# Nanobody mutations at an interface with 3-ketoacyl-(acyl-carrier-protein) reductase

The target was 3-ketoacyl-(acyl-carrier-protein) reductase from Actinomycetes.

Target sequence: MWSVTHSTPIPQNFPQSSDLTGRSALVTGASRGIGEAIATELARRGASVVITSRKAEPLEEAAGRIRESVPGATVSVCAANTGDADDRSAAVAAAVAQGGIHILVNNTGIAPLAGPLMGADLSAYRKTFDTNVVAALGFVQEAYRAGMKETGGSIVNIASVAGLRSTGVIAAYGTSKAALIRLTAELAWELGPNIRVNAIAPSVVRTKFASVFTEGDNEARVASSYPLKRIGEPEDVARAVAFLASDESAWITGETLTVDGGMLATGGS

Starting nanobody: DVQLVESGGGLVQPGGSLRLSCAASESILSKYVMAWYRQGPGEQRELVAVIAKNGETHYADSVKGRFTISRDNAKNMVYLLMSNLRPEDTAVYYCNRFSREPWGQGTQVTVSS

Backbone model:
């Protein structure tokens, strides 16, 4: 591989894996589910990780689980309401205290509305956008100003296949995730070359967030519509995030990667 | 428009202690995440300690267990208590609303045997 006869010297310090040693990450919505799995995977690859969610007690419990799973992990907690600008600043500051802000994962999301848009409460609709879109941009702004502008970094936004096609049931959530996907591309243009910005669009993943889709016989029905014949696990998403956070994805920015068991490409549901 | 004034620096022996103070021109420090930074000779400015609006604190690994950030909202002051000082703590120390312009003049801390 490195044995070239050739005009170009092999670079010193070329990354050999998705090792994240020396990187500092912030993961939002990380007290359980996909966010906790992401934080665990980043820590397993050597990153220092700040996890945040609204409530301190579940967050401390998640940090404990991560430390048990990854001996020697550096995990810090910062309870934060993502809609609060001071709380966003504090969470980013906690990451900077660990050695900078190099990885930002926007995973916090809400879906308070179900059913037709013609009956949707616009206050709840606005809240959906405030949490899923505006707060995500707010974290990017904080990370950028706090040092990512100078050091470079990787931003990964957790979107959804609901942002890529209609669901019929969670349309408010879907529109917010479509906005997040578009925002990802706009940020990739604006923040390149030093900062890469990508999104992941999962389908149904086994979490409390998706519990209505996995209760009773629903899991079997959903799984049968996926080429891979199972719903996702949080770890399926976490590994894709870690790839996008690492130098192995250095030529990837502005991308939305579907992590959906083949569902979207093949017309599943 | 908010002026921040750092004070309390000086020359100290290794192992010694100092308390740095940060005063604001207005009664607004309770509204912000406040931080102490330092810049050693020929180095970039680095974050040392943070105190959030809710009192939560965070520290750089190099100072954990030796430095304590605090605030007194009644006096509109932020402090950095530095103990067990080492020569590598020599720097100009700055108080700031977490990475926001403008920066103050700072206060020099020199740790020398």
């Amino acid at each position: 591989m490195w044995s070239v006869t050739h005009s170009t010297p092999i670079p010193q310090n070329f990354p050999q894996s998705s090792d994240l040693t020396g990187r500092s990450a912030l993961v939002t919505g990380a007290s359980r589910g996909i966010g906790e799995a992401i934080a665990t995977e980043l820590a397993r690859r050597g990153a220092s990780v700040v996890i945040t969610s609204r409530k301190a007690e579940p967050l401390e419990e998640a940090a404990g689980r991560i430390r048990e799973s990854v001996p020697g992990a550096t995990v810090s907690v910062c309870a934060a309401n993502t809609g609060d600008a001071d709380d966003r600043s504090a969470a980013v500051a906690a990451a900077v205290a660990q050695g900078g802000i190099h990885i930002l994962v926007n995973n916090t999301g809400i879906a308070p509305l179900a059913g037709p848009l013609m009956g949707a409460d616009l206050s709840a609709y606005r809240k959906t956008f405030d949490t899923n879109v505006v707060a995500a941009l707010g974290f990017v702004q904080e990370a950028y100003r706090a040092g990512m502008k100078e050091t470079g970094g990787s931003i990964v936004n957790i979107a959804s296949v609901a942002g890529l096609r209609s669901t019929g049931v969670i349309a408010a959530y879907g529109t917010s995730k479509a906005a997040l996907i578009r925002l990802t591309a706009e940020l990739a243009w604006e923040l390149g070359p030093n900062i890469r910005v990508n999104a992941i669009a999962p389908s149904v993943v086994r979490t409390k967030f998706a519990s209505v889709f996995t209760e009773g016989d629903n899991e079997a029905r959903v799984a049968s519509s996926y080429p891979l014949k199972r719903i996702g696990e949080p770890e399926d998403v976490a590994r894709a995030v870690a790839f996008l956070a690492s130098d192995e994805s250095a030529w990837i920015t502005g991308e939305t990667l579907t992590v959906d068991g083949g569902m979207l490409a093949t017309g599943g549901s | 428009d908010v002026q921040l004034v750092e004070s309390g620096g000086g020359l100290v022996q290794p192992g010694g202690s100092l308390r740095l103070s940060c005063a604001a021109s207005e009664s607004i420090l309770s509204k912000y995440v406040m931080a102490w930074y330092r810049q050693g000779p020929g180095e970039q400015r680095e974050l040392v300690a943070v105190i959030a609006k809710n009192g939560e604190t965070h520290y750089a690994d190099s100072v954990k267990g030796r430095f304590t950030i605090s605030r007194d909202n009644a006096k509109n002051m932020v402090y950095l208590l530095m103990s067990n000082l080492r020569p590598e703590d020599t720097a100009v120390y700055y108080c700031n609303r977490f990475s926001r312009e403008p920066w103050g003049q700072g206060t020099q801390v020199t740790v020398s045997s």

All structures were computed, and the effect of each mutation was inferred from those predictions rather than measured.

## CDR1 and the helix around target D86

The first design carried V33K+H58V (numbered sequentially along each chain). Binder V33 had made a backbone hydrogen bond to target D86 and rested against S89 and A90, while H58 in CDR2 lay on target A94. Predicted affinity fell. The nanobody could not be placed reliably, possibly because lysine was too long to fit against the helix, although H58V may have contributed.

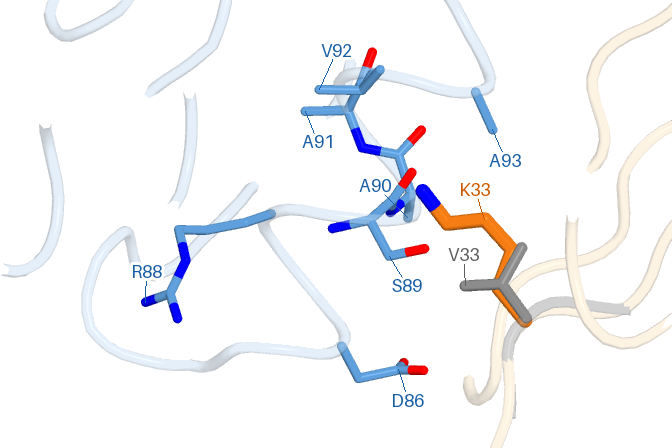
V33K overlaid on the parent's pose near target D86, S89 and A90, with the old side chain gray, the new one orange and the target blue. Dashes in these pictures mark polar contacts in a single prediction; the text counts only contacts that most of the models share.

V33T alone replaced the same valine beside target D86, S89 and A90. The modelled interaction became much stronger, and this design became the parent sequence. T33 kept the backbone bond and the A90 contact and added a hydrogen bond to D86, while binder E56 gained one to the backbone of target A79. Threonine probably suited the site by offering a hydroxyl to the aspartate within a valine-like shape.

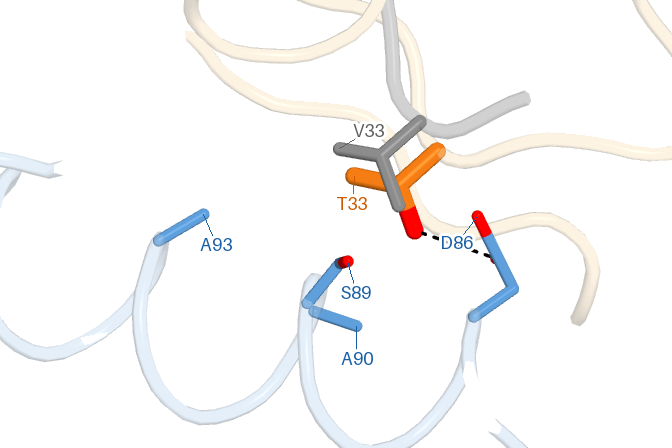
V33T beside target D86, S89, A90 and A93.

Y32L+T33L+S99N removed that hydroxyl and changed binder Y32 and S99, which had only grazed target D86 and R145, respectively. Predicted affinity fell sharply. No dependable binding mode emerged. Leucine at position 33 is bulkier and cannot form the side-chain hydrogen bond, a plausible cause that was not separated from the other mutations.

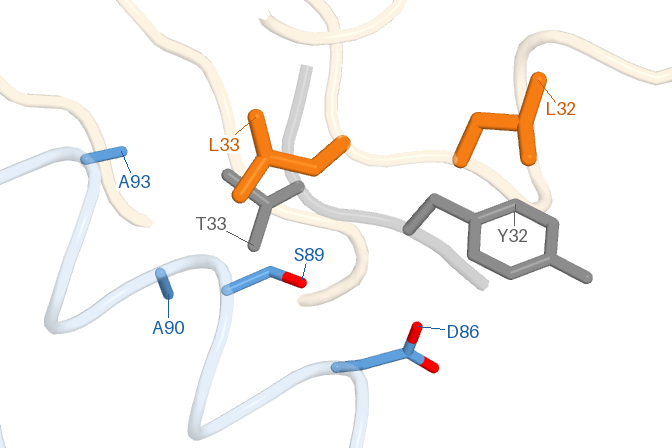
T33L and Y32L near target D86, S89 and A90.

## The helical face around target A93 and A94

In K31R+H58K+F98Y, the replaced K31 had brushed target D86, H58 had contacted target A94, and F98 in CDR3 had covered target S89, V92, A93, V96 and A146. The combination was expected to reduce affinity greatly. The pose became uncertain, perhaps because a charge and a hydroxyl were introduced opposite a largely nonpolar surface.

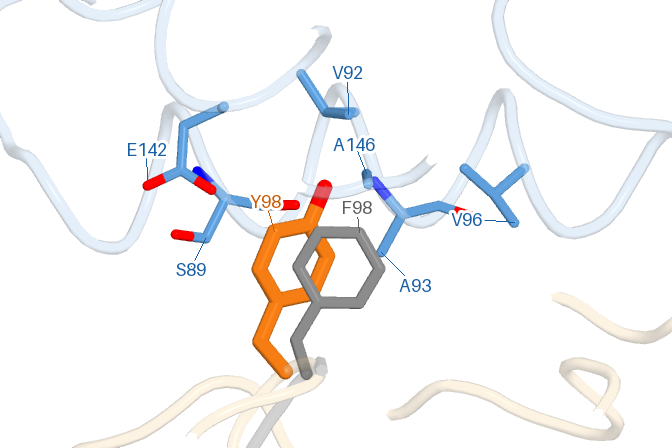
F98Y overlaid on the parent's pose, with target V92, A93, V96 and A146.

Y59F+F98A removed the ring from that patch and the hydroxyl from binder Y59, which had lightly touched target A97. Predicted affinity was essentially unchanged, and the parent sequence was retained. F59 stayed marginal, and A98 only skimmed target S89 and R145. The contacts did not explain why losing so much packing cost so little.

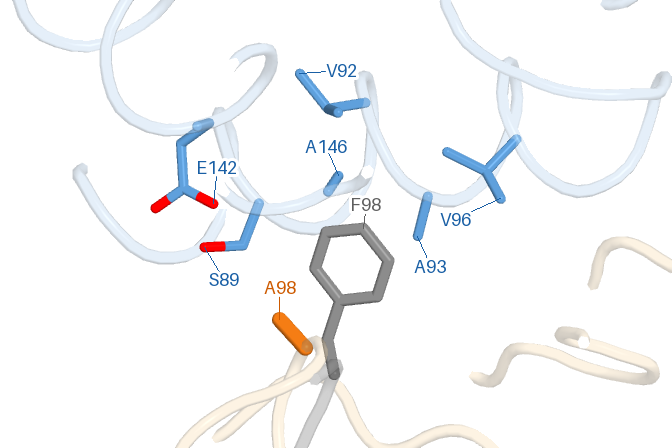
F98A opposite target S89, V92, A93, V96 and A146.

H58F exchanged the histidine on target A94 for a nonpolar ring. The modelled interaction was about as strong as before, so the mutation was not kept. F58 reached target C78 as well as A94, but binder F98 lost contact with target V96, and the two effects may have cancelled.

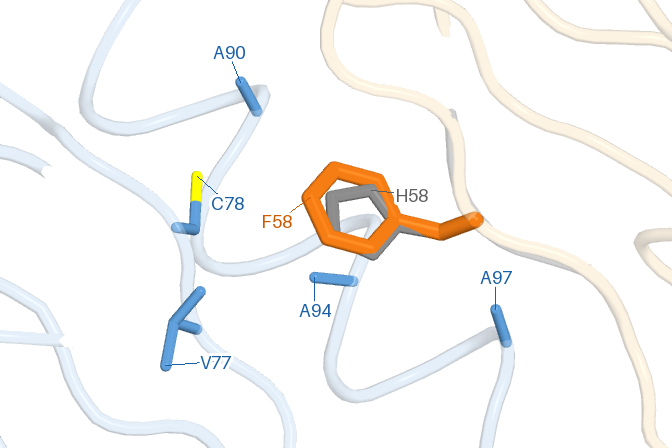
H58F near target V77, C78 and A94.

## CDR2 near target A79 and CDR3 near target R145

A52M+N54P altered two CDR2 residues in slight contact with target A90 and A79, respectively. A large drop in predicted affinity followed. The complex had no well-defined arrangement; methionine may have crowded the helix, or proline may have distorted the binder's loop.

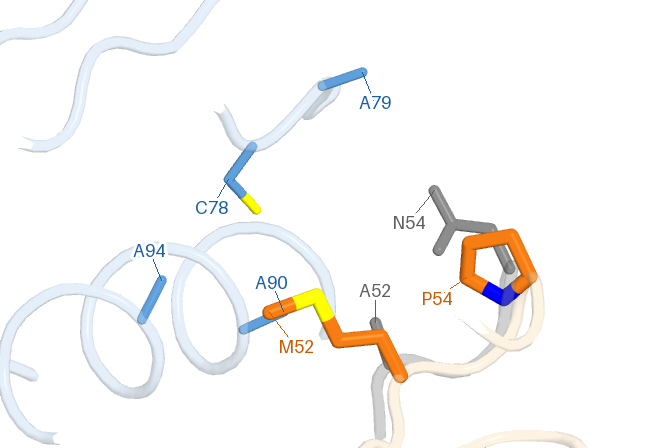
A52M and N54P with target C78, A79, A90 and A94.

N54V+S99G changed residues at the fringes of target A79 and R145. The modelled interaction became much weaker. V54 made no consistent contact, and G99 still just reached R145. Such small contact changes did not account for the loss, which might instead reflect altered loop conformations.

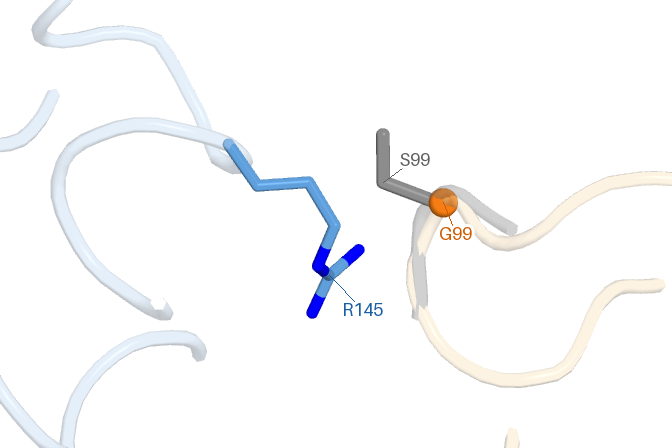
S99G beside target R145.

A52V+E56V+F98K replaced the alanine near target A90, the glutamate bonded to the target A79 backbone, and the phenylalanine on the patch around target V92. Predicted affinity fell steeply, and no reliable pose remained. Losing the hydrogen bond and placing lysine on nonpolar residues were both possible causes.

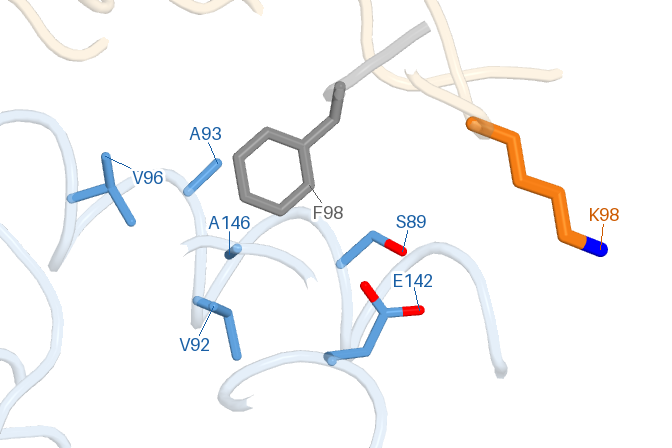
F98K overlaid on the parent's pose, with target V92, V96, E142 and A146.

H58F+R100Y paired the ring exchange at target A94 with removal of binder R100, which had formed a salt bridge with target E142 while lying against the like-charged R145. Predicted affinity held level, and the parent sequence stayed in place. F58 again contacted target C78 and A94, whereas Y100 had no persistent partner. Repulsion from R145 may have offset much of the salt bridge's value.

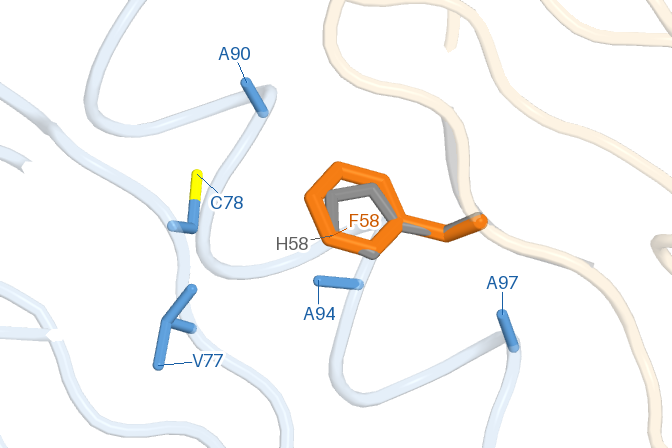
H58F, from H58F+R100Y, near target C78 and A94.

N54L+E56F put hydrophobic side chains in place of the asparagine bordering target A79 and the glutamate bonded to its backbone. This design was expected to reduce affinity substantially. Its placement was unresolved. Phenylalanine could not supply the side-chain hydrogen bond, and the loop may also have depended on N54.

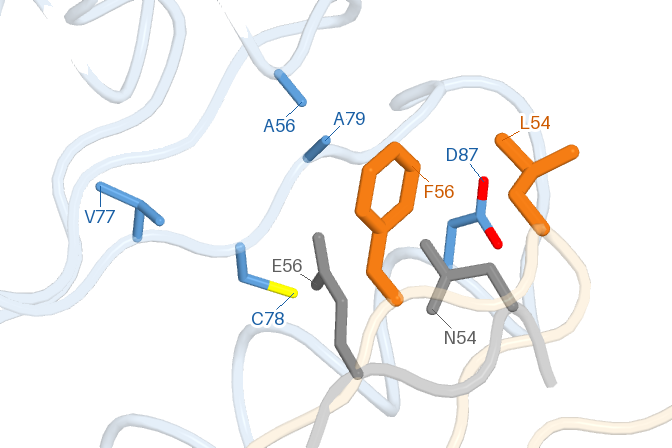
E56F and N54L near target V77, C78 and A79.

F98R+R100T removed both the ring over target V92 and A93 and the salt bridge to target E142. The modelled interaction weakened greatly, with no trustworthy pose. Since R100 had been replaced without evident cost in H58F+R100Y, arginine on the nonpolar patch was the likelier cause.

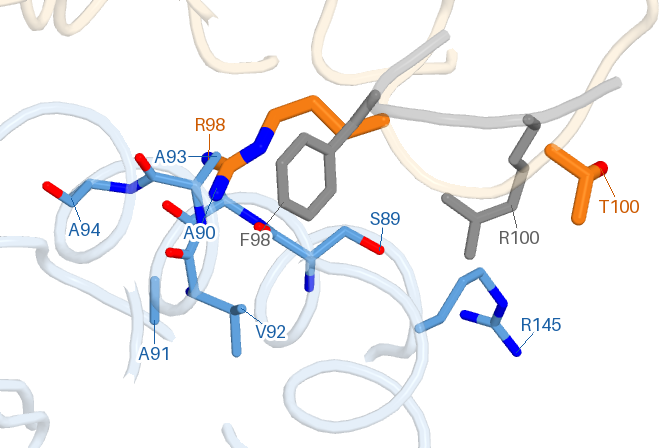
F98R and R100T overlaid on the parent's pose, with target S89, V92, A93 and R145.

## The acidic patch at target D84, D86 and D87 and its surroundings

K53R+E56Q changed a lysine that had paired with target D84 and leaned on D86, together with the glutamate bonded to target A79. Predicted affinity rose, and both mutations joined T33 in the parent sequence. R53 formed salt bridges with target D84 and D87, while Q56 kept the hydrogen bond and settled against target C78 and A79. Arginine's broad charged group may have spanned the aspartates better, and glutamine removed a negative charge near them, but neither mutation was tested alone.

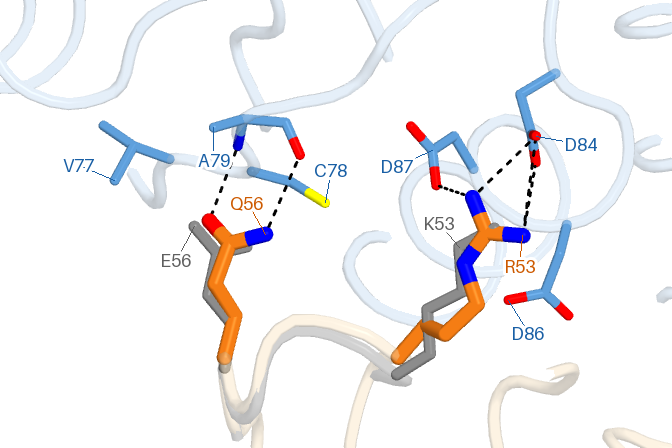
K53R and E56Q with target C78, A79, D84, D86 and D87.

R53K+R100Y reverted the arginine bridging target D84 and D87 and replaced the one paired with target E142. There was little change in predicted affinity, and neither mutation was adopted. K53 retained only the D84 salt bridge, Y100 found no stable contact, and binder F98 lost a backbone hydrogen bond to target R145. This tolerance suggested that the D87 bridge was not the sole source of the preceding gain.

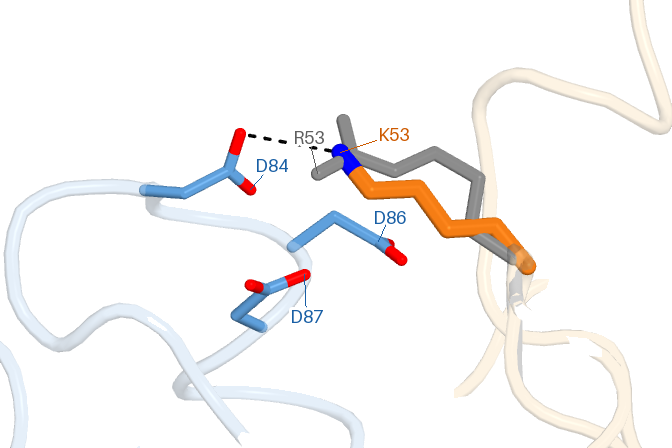
R53K facing target D84, D86 and D87.

Y32Q replaced a CDR1 tyrosine that had made only glancing contact with target D86. The modelled interaction became weaker. Q32 touched D86 just as lightly, so the contacts offered no explanation. The aromatic ring may have supported the loop that presents T33.

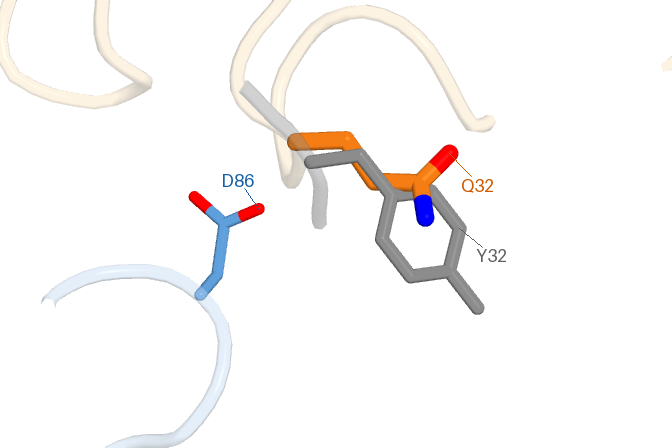
Y32Q beside target D86.

L29I+H58F+R100Y changed a CDR1 leucine with no regular target contact, the histidine on target A94, and the arginine beside target E142 and R145. The combination was expected to enhance affinity and became the parent sequence. F58 lay against target C78 and A94, neither I29 nor Y100 engaged the target consistently, and binder F98 again lost its backbone bond to R145. H58F+R100Y had been neutral earlier, so L29I or the presence of R53 and Q56 may have mattered; the contacts did not settle which.

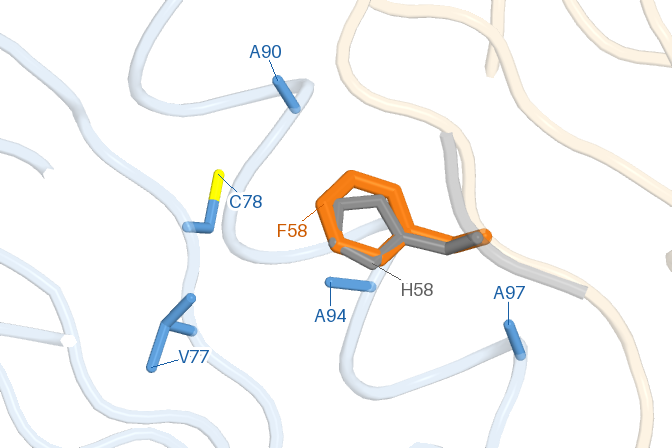
H58F, from L29I+H58F+R100Y, near target C78, A94 and A97.

## The interface as a whole

The best design carried L29I+V33T+K53R+E56Q+H58F+R100Y. Its interface was confidently modelled, and its predicted affinity was far above that of the starting nanobody.

Final sequence: DVQLVESGGGLVQPGGSLRLSCAASESIISKYTMAWYRQGPGEQRELVAVIARNGQTFYADSVKGRFTISRDNAKNMVYLLMSNLRPEDTAVYYCNRFSYEPWGQGTQVTVSS

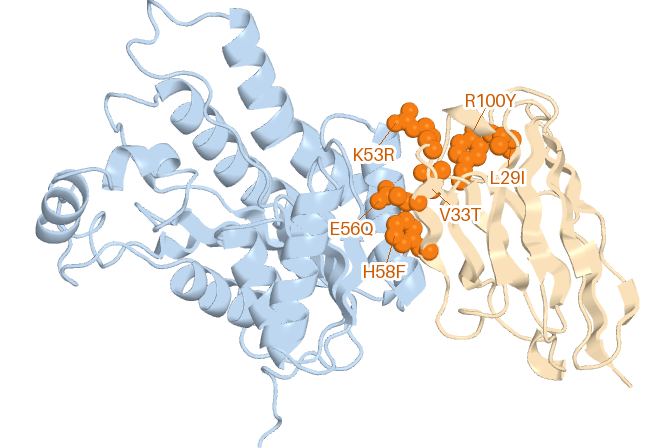
The final complex, with the target pale blue, the binder pale orange and side chains that differ from the start as orange spheres.

The predictions favored a small hydrogen-bonding residue at binder position 33, where threonine facing target D86 gave the only gain traced to a single mutation. They also favored a positive residue at 53, with the final arginine pairing with target D84, D86 and D87, and a polar residue such as glutamine at 56 for the target A79 backbone. Nonpolar side chains covered the adjoining surface: binder L47 on target V96 and A97, V50 on target A93, F58 on target C78 and A94, and F98 on the patch around target V92. Alanine at 98 was tolerated alongside Y59F, and the salt bridge from position 100 was dispensable.

The predictions supported keeping binder Y32 and, less certainly, N54, despite their slight contacts. They disfavored larger residues at 33, hydrophobic residues at 56, valine or lysine at 58, and tyrosine or a positive charge at 98, although each of these was seen only in combination with other mutations.